Researcher: The surface our binder covers is mostly beta sheet, with hydrophobic and aromatic side chains among many acidic ones. It belongs to a YbjN domain-containing protein from Gammaproteobacteria.

The target sequence: MKRLRPLLGLAAALTLAGCASTEADTAASPAANTNAEPVVLETGAQALVDGTSPEAILELARGYGSAELETDSEGDPMITGRINGTQYVVYFYGCEAGQSCREVQFVAAWAGTDMDMEGVNRWNEETRYGKAYIDHEGDPVLEFTVNLYKGVTRANLDDTIDWWKVAMTAFEERF

The starting minibinder: NPKPPEGTPEWKMMQARYLKQRHFLQSRIKIGEDQLANPGDLSPEEIEQTKQRVARLKAGLARLEAAH

In silico complex, binder last:
């Protein structure tokens, strides 16, 4: 049975309790949307995100499927996620003692495909998001590196992760 | 091609990529080995395909390490 989103309890939020429940003057403070629900704050969309906050990146990734924050063998942050049943990893690069990482790279690989060198070349020629190659075991790999130096807006990064989802989906259709 | 001298920025970039690629292969190997240890409802064909995939991944890991 397909798991539909239960919509539950949300009618109570209709009262605008978050804004009006305490004081009318608090409605003017846009940075204070604090429900437990996943909420994209209006002013939070313009907030900068970079490698100092792997948790912010994890939160955005969780909008696209399951994701967990981990640490790799170098002490760098790492995220393991899944979008539409396909596992991917986010590696953090350009870190200083496992922190303040300058960039992230999304990566996924597929086993048991018939994609070959010509197929990856066509992908790279025809598309703009995600570089592809055949790895040492003959499997196609899709990688996408994102520069976070000096920060990007939260909305920009969310849109970038949506492009990763689009790229994974489009690449899978090639085999 | 010659490898950059150890400690240079170019070497550090190569080292970071190598370690992430190695980890990625190792994690895919572990997933396959865990499936073989607890195959559940895998068919004999799926078990054989998983064995062959793990073997290919291990060979790929060895080639990655040898090229480093």
């Amino acid at each position: 049975m397909k798991r539909l989103r239960p919509l539950l309890g949300l009618a109570a939020a209709l009262t605008l309790a978050g804004c009006a429940s305490t004081e009318a003057d608090t409605a003017a403070s846009p940075a204070a949307n604090t429900n437990a629900e996943p909420v994209v704050l209006e002013t939070g969309a313009q907030a900068l995100v970079d490698g100092t906050s792997p948790e912010a990146i994890l939160e955005l990734a969780r909008g696209y499927g399951s994701a967990e924050l981990e640490t790799d063998s170098e002490g760098d942050p790492m995220i393991t996620g899944r979008i539409n049943g396909t596992q991917y990893v986010v590696y953090f690069y350009g870190c200083e003692a496992g922190q303040s990482c300058r960039e992230v790279q999304f990566v996924a690989a597929w086993a048991g495909t018939d994609m070959d060198m010509e197929g990856v070349n066509r992908w790279n020629e025809e598309t703009r998001y995600g570089k592809a190659y055949i790895d040492h075991e003959g499997d196609p790999v899709l990688e996408f590196t994102v520069n976070l130096y000096k920060g990007v807006t939260r909305a920009n990064l969310d849109d970038t992760i949506d492009w990763w989802k689009v790229a994974m989906t489009a690449f899978e259709e090639r085999f | 091609n010659p490898k950059p001298p150890e400690g240079t920025p170019e070497w550090k970039m190569m080292q970071a990529r190598y370690l992430k690629q190695r980890h990625f292969l190792q994690s895919r190997i572990k997933i396959g080995e865990d499936q073989l240890a607890n195959p559940g409802d895998l068919s004999p064909e799926e078990i054989e395909q998983t064995k062959q995939r793990v073997a290919r991944l291990k060979a790929g890991l060895a080639r990655l390490e040898a090229a480093h």

How do they meet?

Modeller: The binder's first helix lays H23 and F24 against the sheet, while its R17, K20 and R28 pair with target acids. Its second helix meets the target's loop residues A111, H136 and E137. All structures and outcomes here are computed predictions, not measurements. Each mutant is made from the running best and compared with it.

Researcher: What does F24Y do in the first helix?

Modeller: Predicted binding is far weaker. F24 sits against the target's V89, Y91, V107, A108 and A109, whereas the tyrosine mutant cannot be placed reliably. Tyrosine adds only a hydroxyl, so this largely nonpolar patch probably lacks either room or a partner for it.

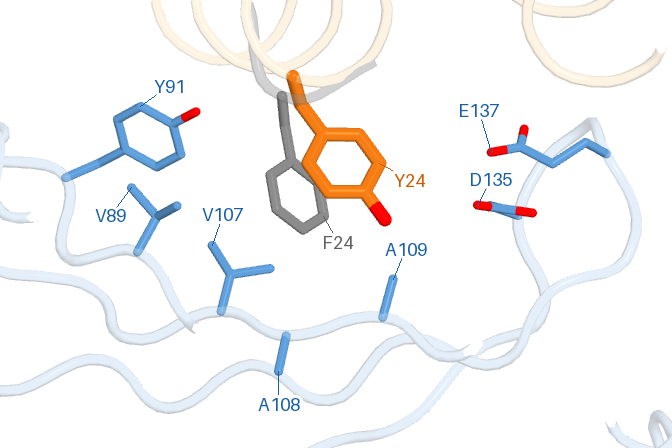
F24Y overlaid on the earlier pose near target V89, Y91 and V107, with the old side chain gray, the new one orange and target residues blue. Only one of the repeated predictions is pictured each time, with dashes for its possible hydrogen bonds; the description keeps to bonds found in a majority of the models.

Researcher: And L57V, in the second helix?

Modeller: It scores far below the running best. L57 rests on the target's E137, and with valine the binding arrangement becomes uncertain. Valine is shorter and less suited to helices, and either could matter.

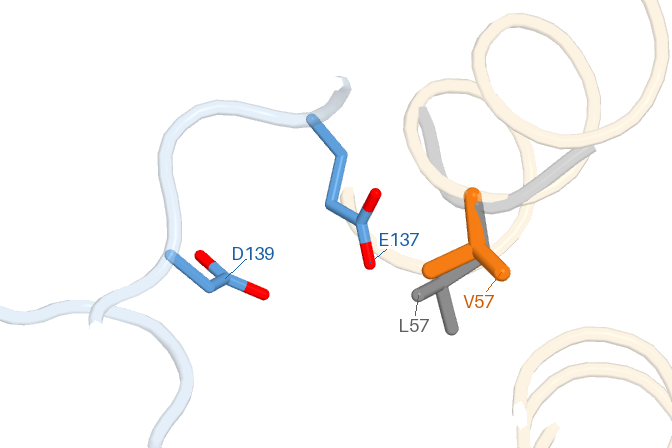
L57V overlaid on the earlier pose beside target E137 and D139.

Researcher: What about G60Y, a turn further along?

Modeller: Predicted affinity decreases. G60 only grazes the target's H136, and the mutant has no dependable placement. The helix may pass too close to that loop to accommodate a ring.

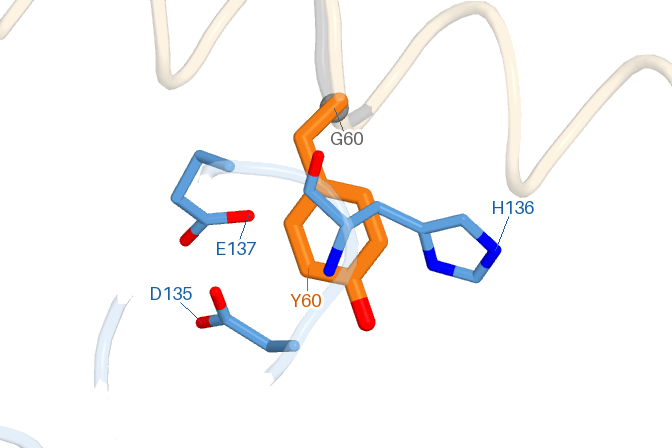
G60Y overlaid on the earlier pose near target D135, H136 and E137.

Researcher: How do A16L, R53M and R63Y fare together?

Modeller: They are predicted to destabilize the complex greatly. Beforehand, A16 touches target Y93, R53 lies against target A111, and R63 hydrogen-bonds to the backbone of target H136. The mutant's contacts are uncertain, and no single replacement can be blamed.

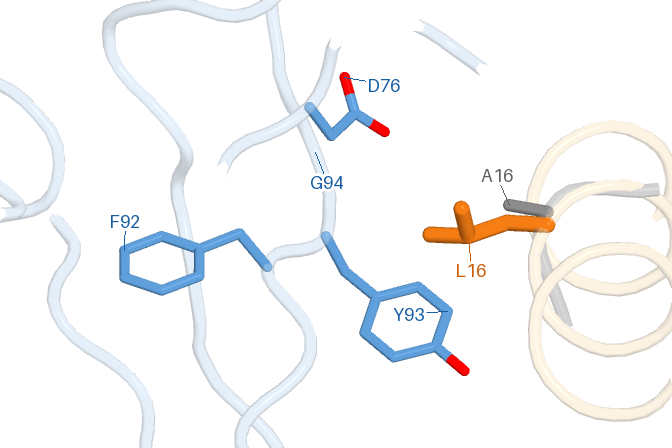
A16L overlaid on the earlier pose near target D76, F92 and Y93.

Researcher: What happens with L25F in the first helix?

Modeller: Predicted binding is stronger, and this mutant becomes the running best. L25 has no consistent target contact, but phenylalanine reaches the target's D135, H136 and E137, plausibly because its broad ring covers more of that surface. Binder H23 also gains contact with target D72, and binder L64 with target H136, although R28 loses its salt bridge to target E137.

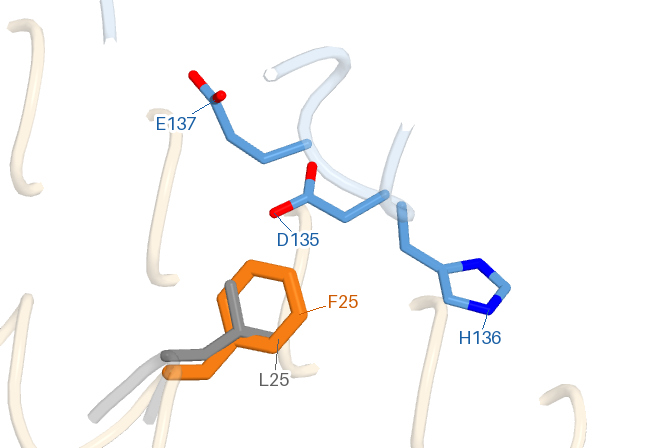
L25F beside target D135, H136 and E137.

Researcher: With F25 in place, what does R53Y do?

Modeller: It is predicted to impair binding severely. Arginine leans on the target's A111, while the tyrosine mutant finds no convincing fit. That contact alone does not explain so large a drop.

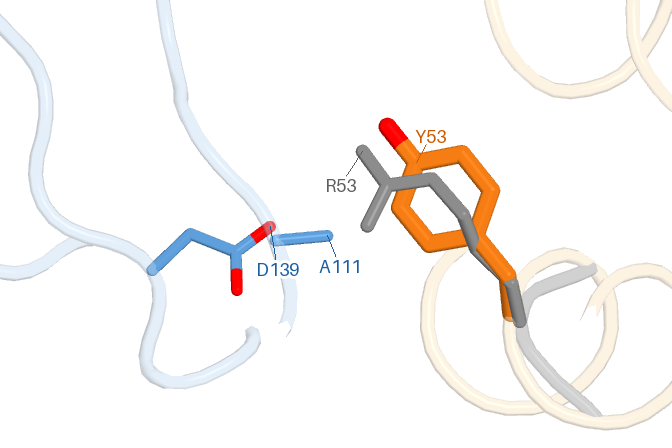
R53Y overlaid on the earlier pose near target A111 and D139.

Researcher: And R63K, toward the end of the second helix?

Modeller: Predicted affinity is essentially unchanged, so R63 stays. Lysine still lies against the target's H136 but lacks the hydrogen bond to its backbone, suggesting that this bond contributes little.

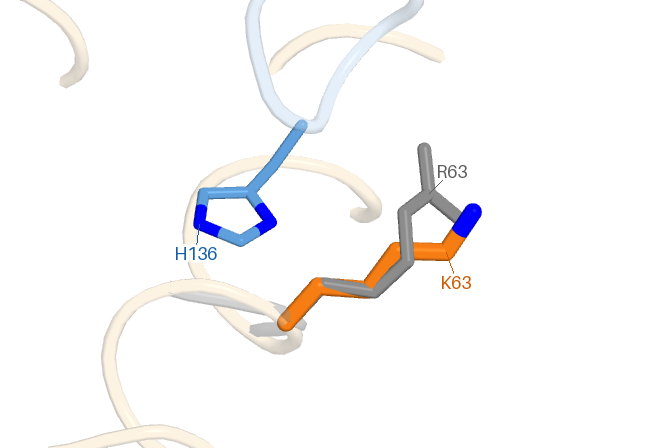
R63K beside target H136, with the old binder overlaid on the new pose.

Researcher: What about combining L19A, R63L and L64D?

Modeller: The mutant scores about level with the running best and is not kept. A19 still touches target E74, and L63 and D64 still touch target H136. The hydrogen bond from position 63 goes, as do those from binder R17 and Q21 to target Y133. The replaced positions appear tolerant, at least in combination.

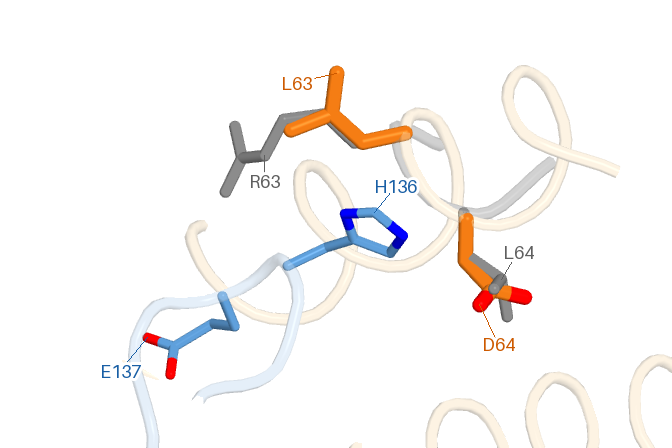
R63L and L64D near target H136 and E137.

Researcher: How does R28E in the first helix fare?

Modeller: Predicted affinity decreases sharply. R28 rests on the target's A109 and forms a salt bridge with its D135, whereas the mutant cannot be positioned with confidence. Reversing the charge probably turns attraction into repulsion beside the target's D135 and D139.

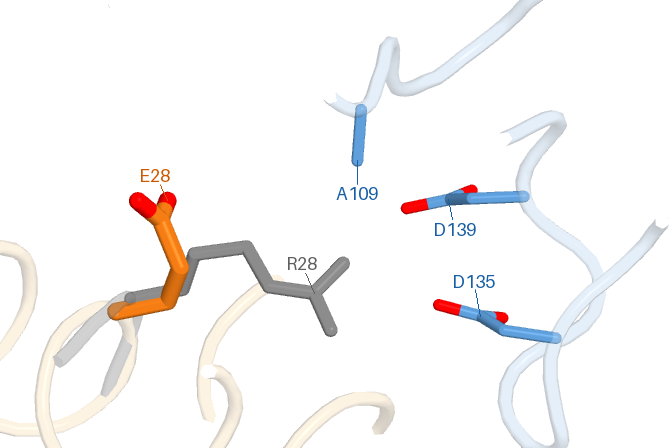
R28E overlaid on the earlier pose near target A109, D135 and D139.

Researcher: And next door, S27L?

Modeller: It is predicted to stabilize the complex, and joins F25 in the running best. Serine makes no lasting target contact, while leucine just brushes the target's V89. So light a touch hardly explains the gain, though leucine's greater preference for helices may contribute.

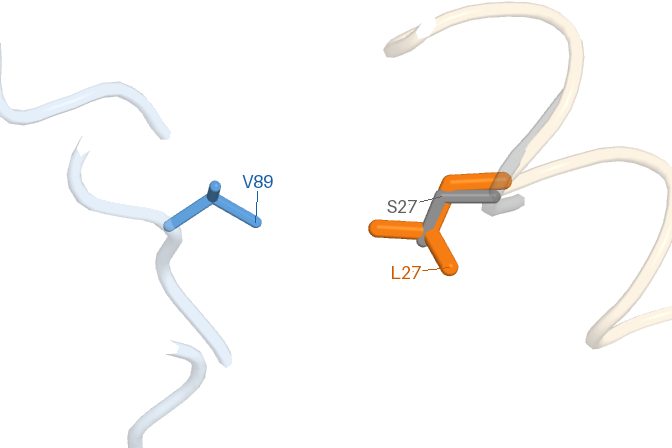
S27L beside target V89.

Researcher: What do R17P, I31F and L57A do together?

Modeller: Predicted binding is much weaker, with no trustworthy arrangement of the complex. In the running best, R17 hydrogen-bonds to target Q105 and pairs with target E143, despite the target's positive K131 nearby. I31 skims target Q87, and L57 skims target E137 and D139. Proline removes the charge and may distort the helix, but its effect cannot be separated from the others.

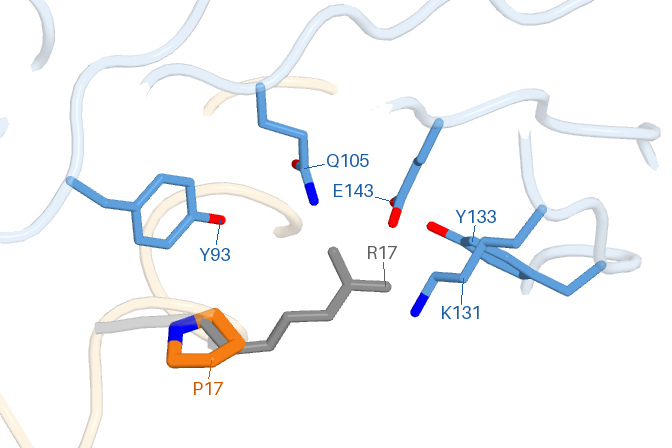
R17P near target Q105, K131 and E143.

Researcher: What is the prediction for G60N?

Modeller: It scores far below the running best. Where glycine lightly touches the target's H136 and E137, asparagine presses on the former and hydrogen-bonds to the latter. However, binder F25 loses its contacts with target D135, H136 and E137. The added side chain seems to crowd the loop, gaining a bond at the expense of more useful packing.

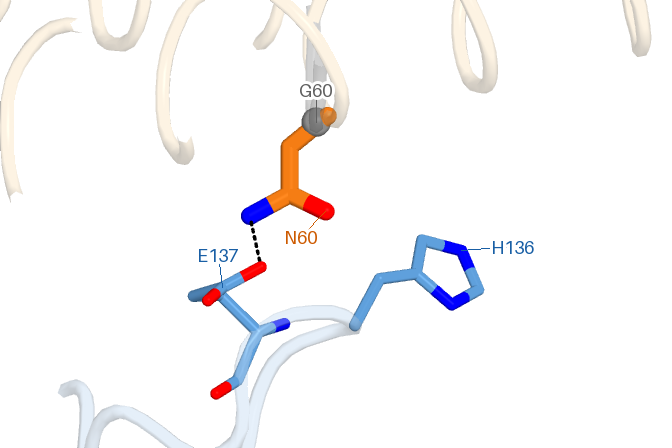
G60N beside target H136 and E137, with the old binder overlaid on the new pose.

Researcher: Back in the first helix, what about H23R?

Modeller: It is predicted to destabilize the complex markedly. Histidine nestles among the target's D72, S73, M78 and Y91, hydrogen-bonding to Y91. Arginine instead forms a salt bridge with target D72 and a hydrogen bond with target Y93, and the binder shifts. Its K20, Q21 and F24 find new partners, but A16 leaves target Y93 and R17 loses target Q105. The compact ring apparently suits this site better than a long, charged chain.

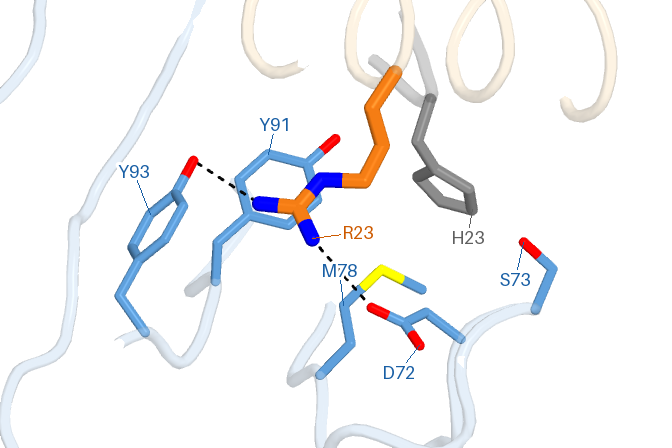
H23R among target D72, S73, M78, Y91 and Y93.

Researcher: And R53V in the second helix?

Modeller: Predicted binding holds about steady, and the running best is unchanged. Valine keeps the contact with target A111, while binder R17 loses its hydrogen bond to target Q105. A positive charge at 53 therefore seems dispensable.

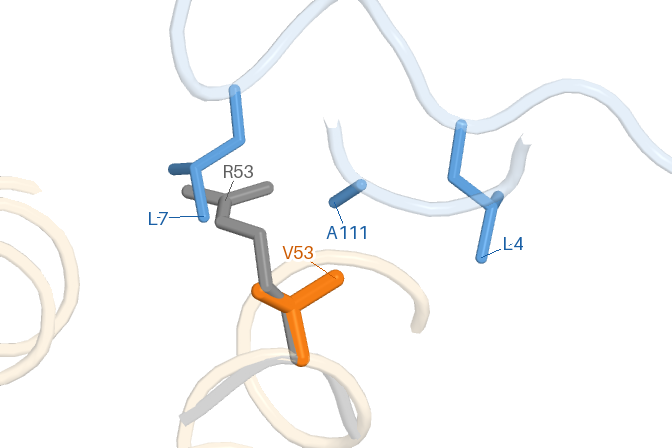
R53V near target L4, L7 and A111, with the old binder overlaid on the new pose.

Researcher: How about I31Y, R53Y and R56K together?

Modeller: Predicted affinity increases, and all three enter the running best. Y53 keeps the contact with target A111 and adds packing and a hydrogen bond to target D139. Y31 grazes target T80 as well as Q87, and K56 stays against target E137 without arginine's salt bridge. R53Y alone scores far lower in the earlier design lacking L27, so its effect appears to depend on its surroundings. No one replacement can take the credit.

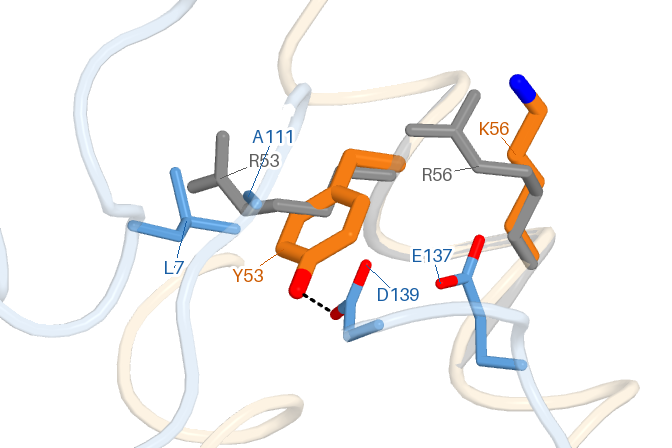
R53Y and R56K near target A111, E137 and D139, with the old binder overlaid on the new pose.

Researcher: What comes of R22G, Y31F and R63K?

Modeller: They are predicted to impair binding. Glycine removes R22's salt bridge with target E74, and F31 meets target G9 instead of T80 and Q87. K63 loses the hydrogen bond to target H136, and binder L57 comes away from target E137. Since R63K alone is neutral in an earlier design, the other two are likelier causes, perhaps partly because glycine loosens the helix.

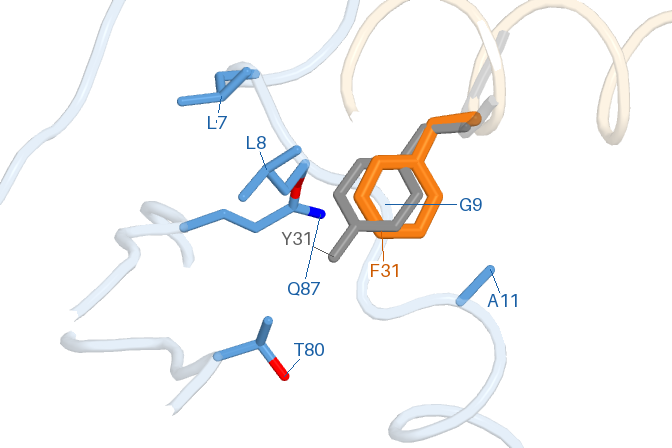
Y31F with target G9, T80 and Q87.

Researcher: And Q26L, Y53F and G60S?

Modeller: This mutant scores far below the running best. Position 26 loses its faint contact with target S73. F53 touches target G9 and A111 but has no hydroxyl to bond with D139, and S60 skims target D135 and E137. Binder Y31 gains contact with target L14, and K56 a salt bridge with target D139, yet F25 again parts from target D135, H136 and E137. That echo of G60N points toward serine, without isolating it.

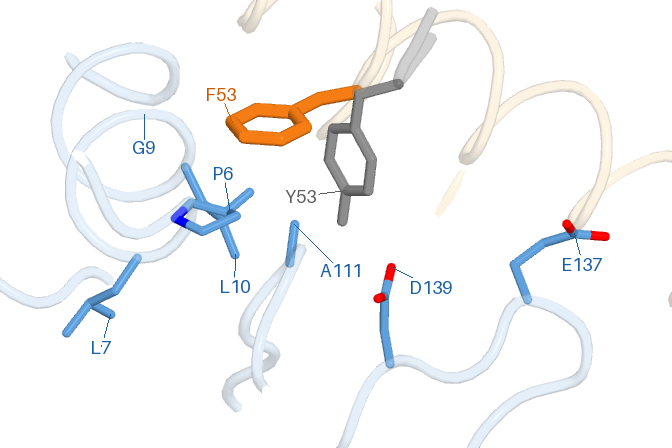
Y53F with target G9, A111 and D139.

Researcher: Which design is best overall?

Modeller: The one carrying L25F, S27L, I31Y, R53Y and R56K. Its predicted binding is far stronger than the starting design's, and its interface is modelled with confidence.

Its sequence: NPKPPEGTPEWKMMQARYLKQRHFFQLRIKYGEDQLANPGDLSPEEIEQTKQYVAKLKAGLARLEAAH

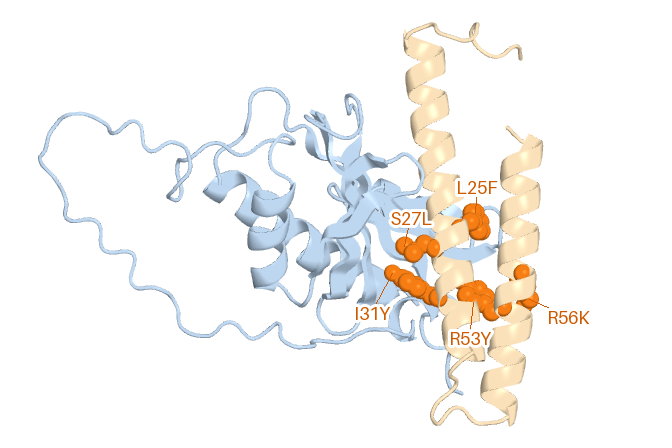
The final complex, with the target pale blue, the binder pale orange and side chains that differ from the start as orange spheres.

Researcher: So what does this target want from a binder?

Modeller: The predictions favor a first helix built around rings: H23 bonded to target Y91, F24 on the nonpolar sheet, and F25 against target D135 through E137. Leucine is preferred to serine at 27. Around these, positive side chains meet the target's acids: R17 with E143, K20 with D72 and D76, R22 with E74, and R28 with D135 and D139.

On the second helix, they favor leucine at 57 and glycine at 60, beside the target's H136 and E137 loop. Tyrosine at 53 is supported only in company with L27, Y31 and K56. Binder positions 19, 63 and 64 look more forgiving.

They argue against a hydroxyl on the ring at 24, arginine at 23, a negative charge at 28, a shorter side chain at 57, and added bulk at 60. A new hydrogen bond or salt bridge is not expected to help if it comes at the cost of the packing already in place.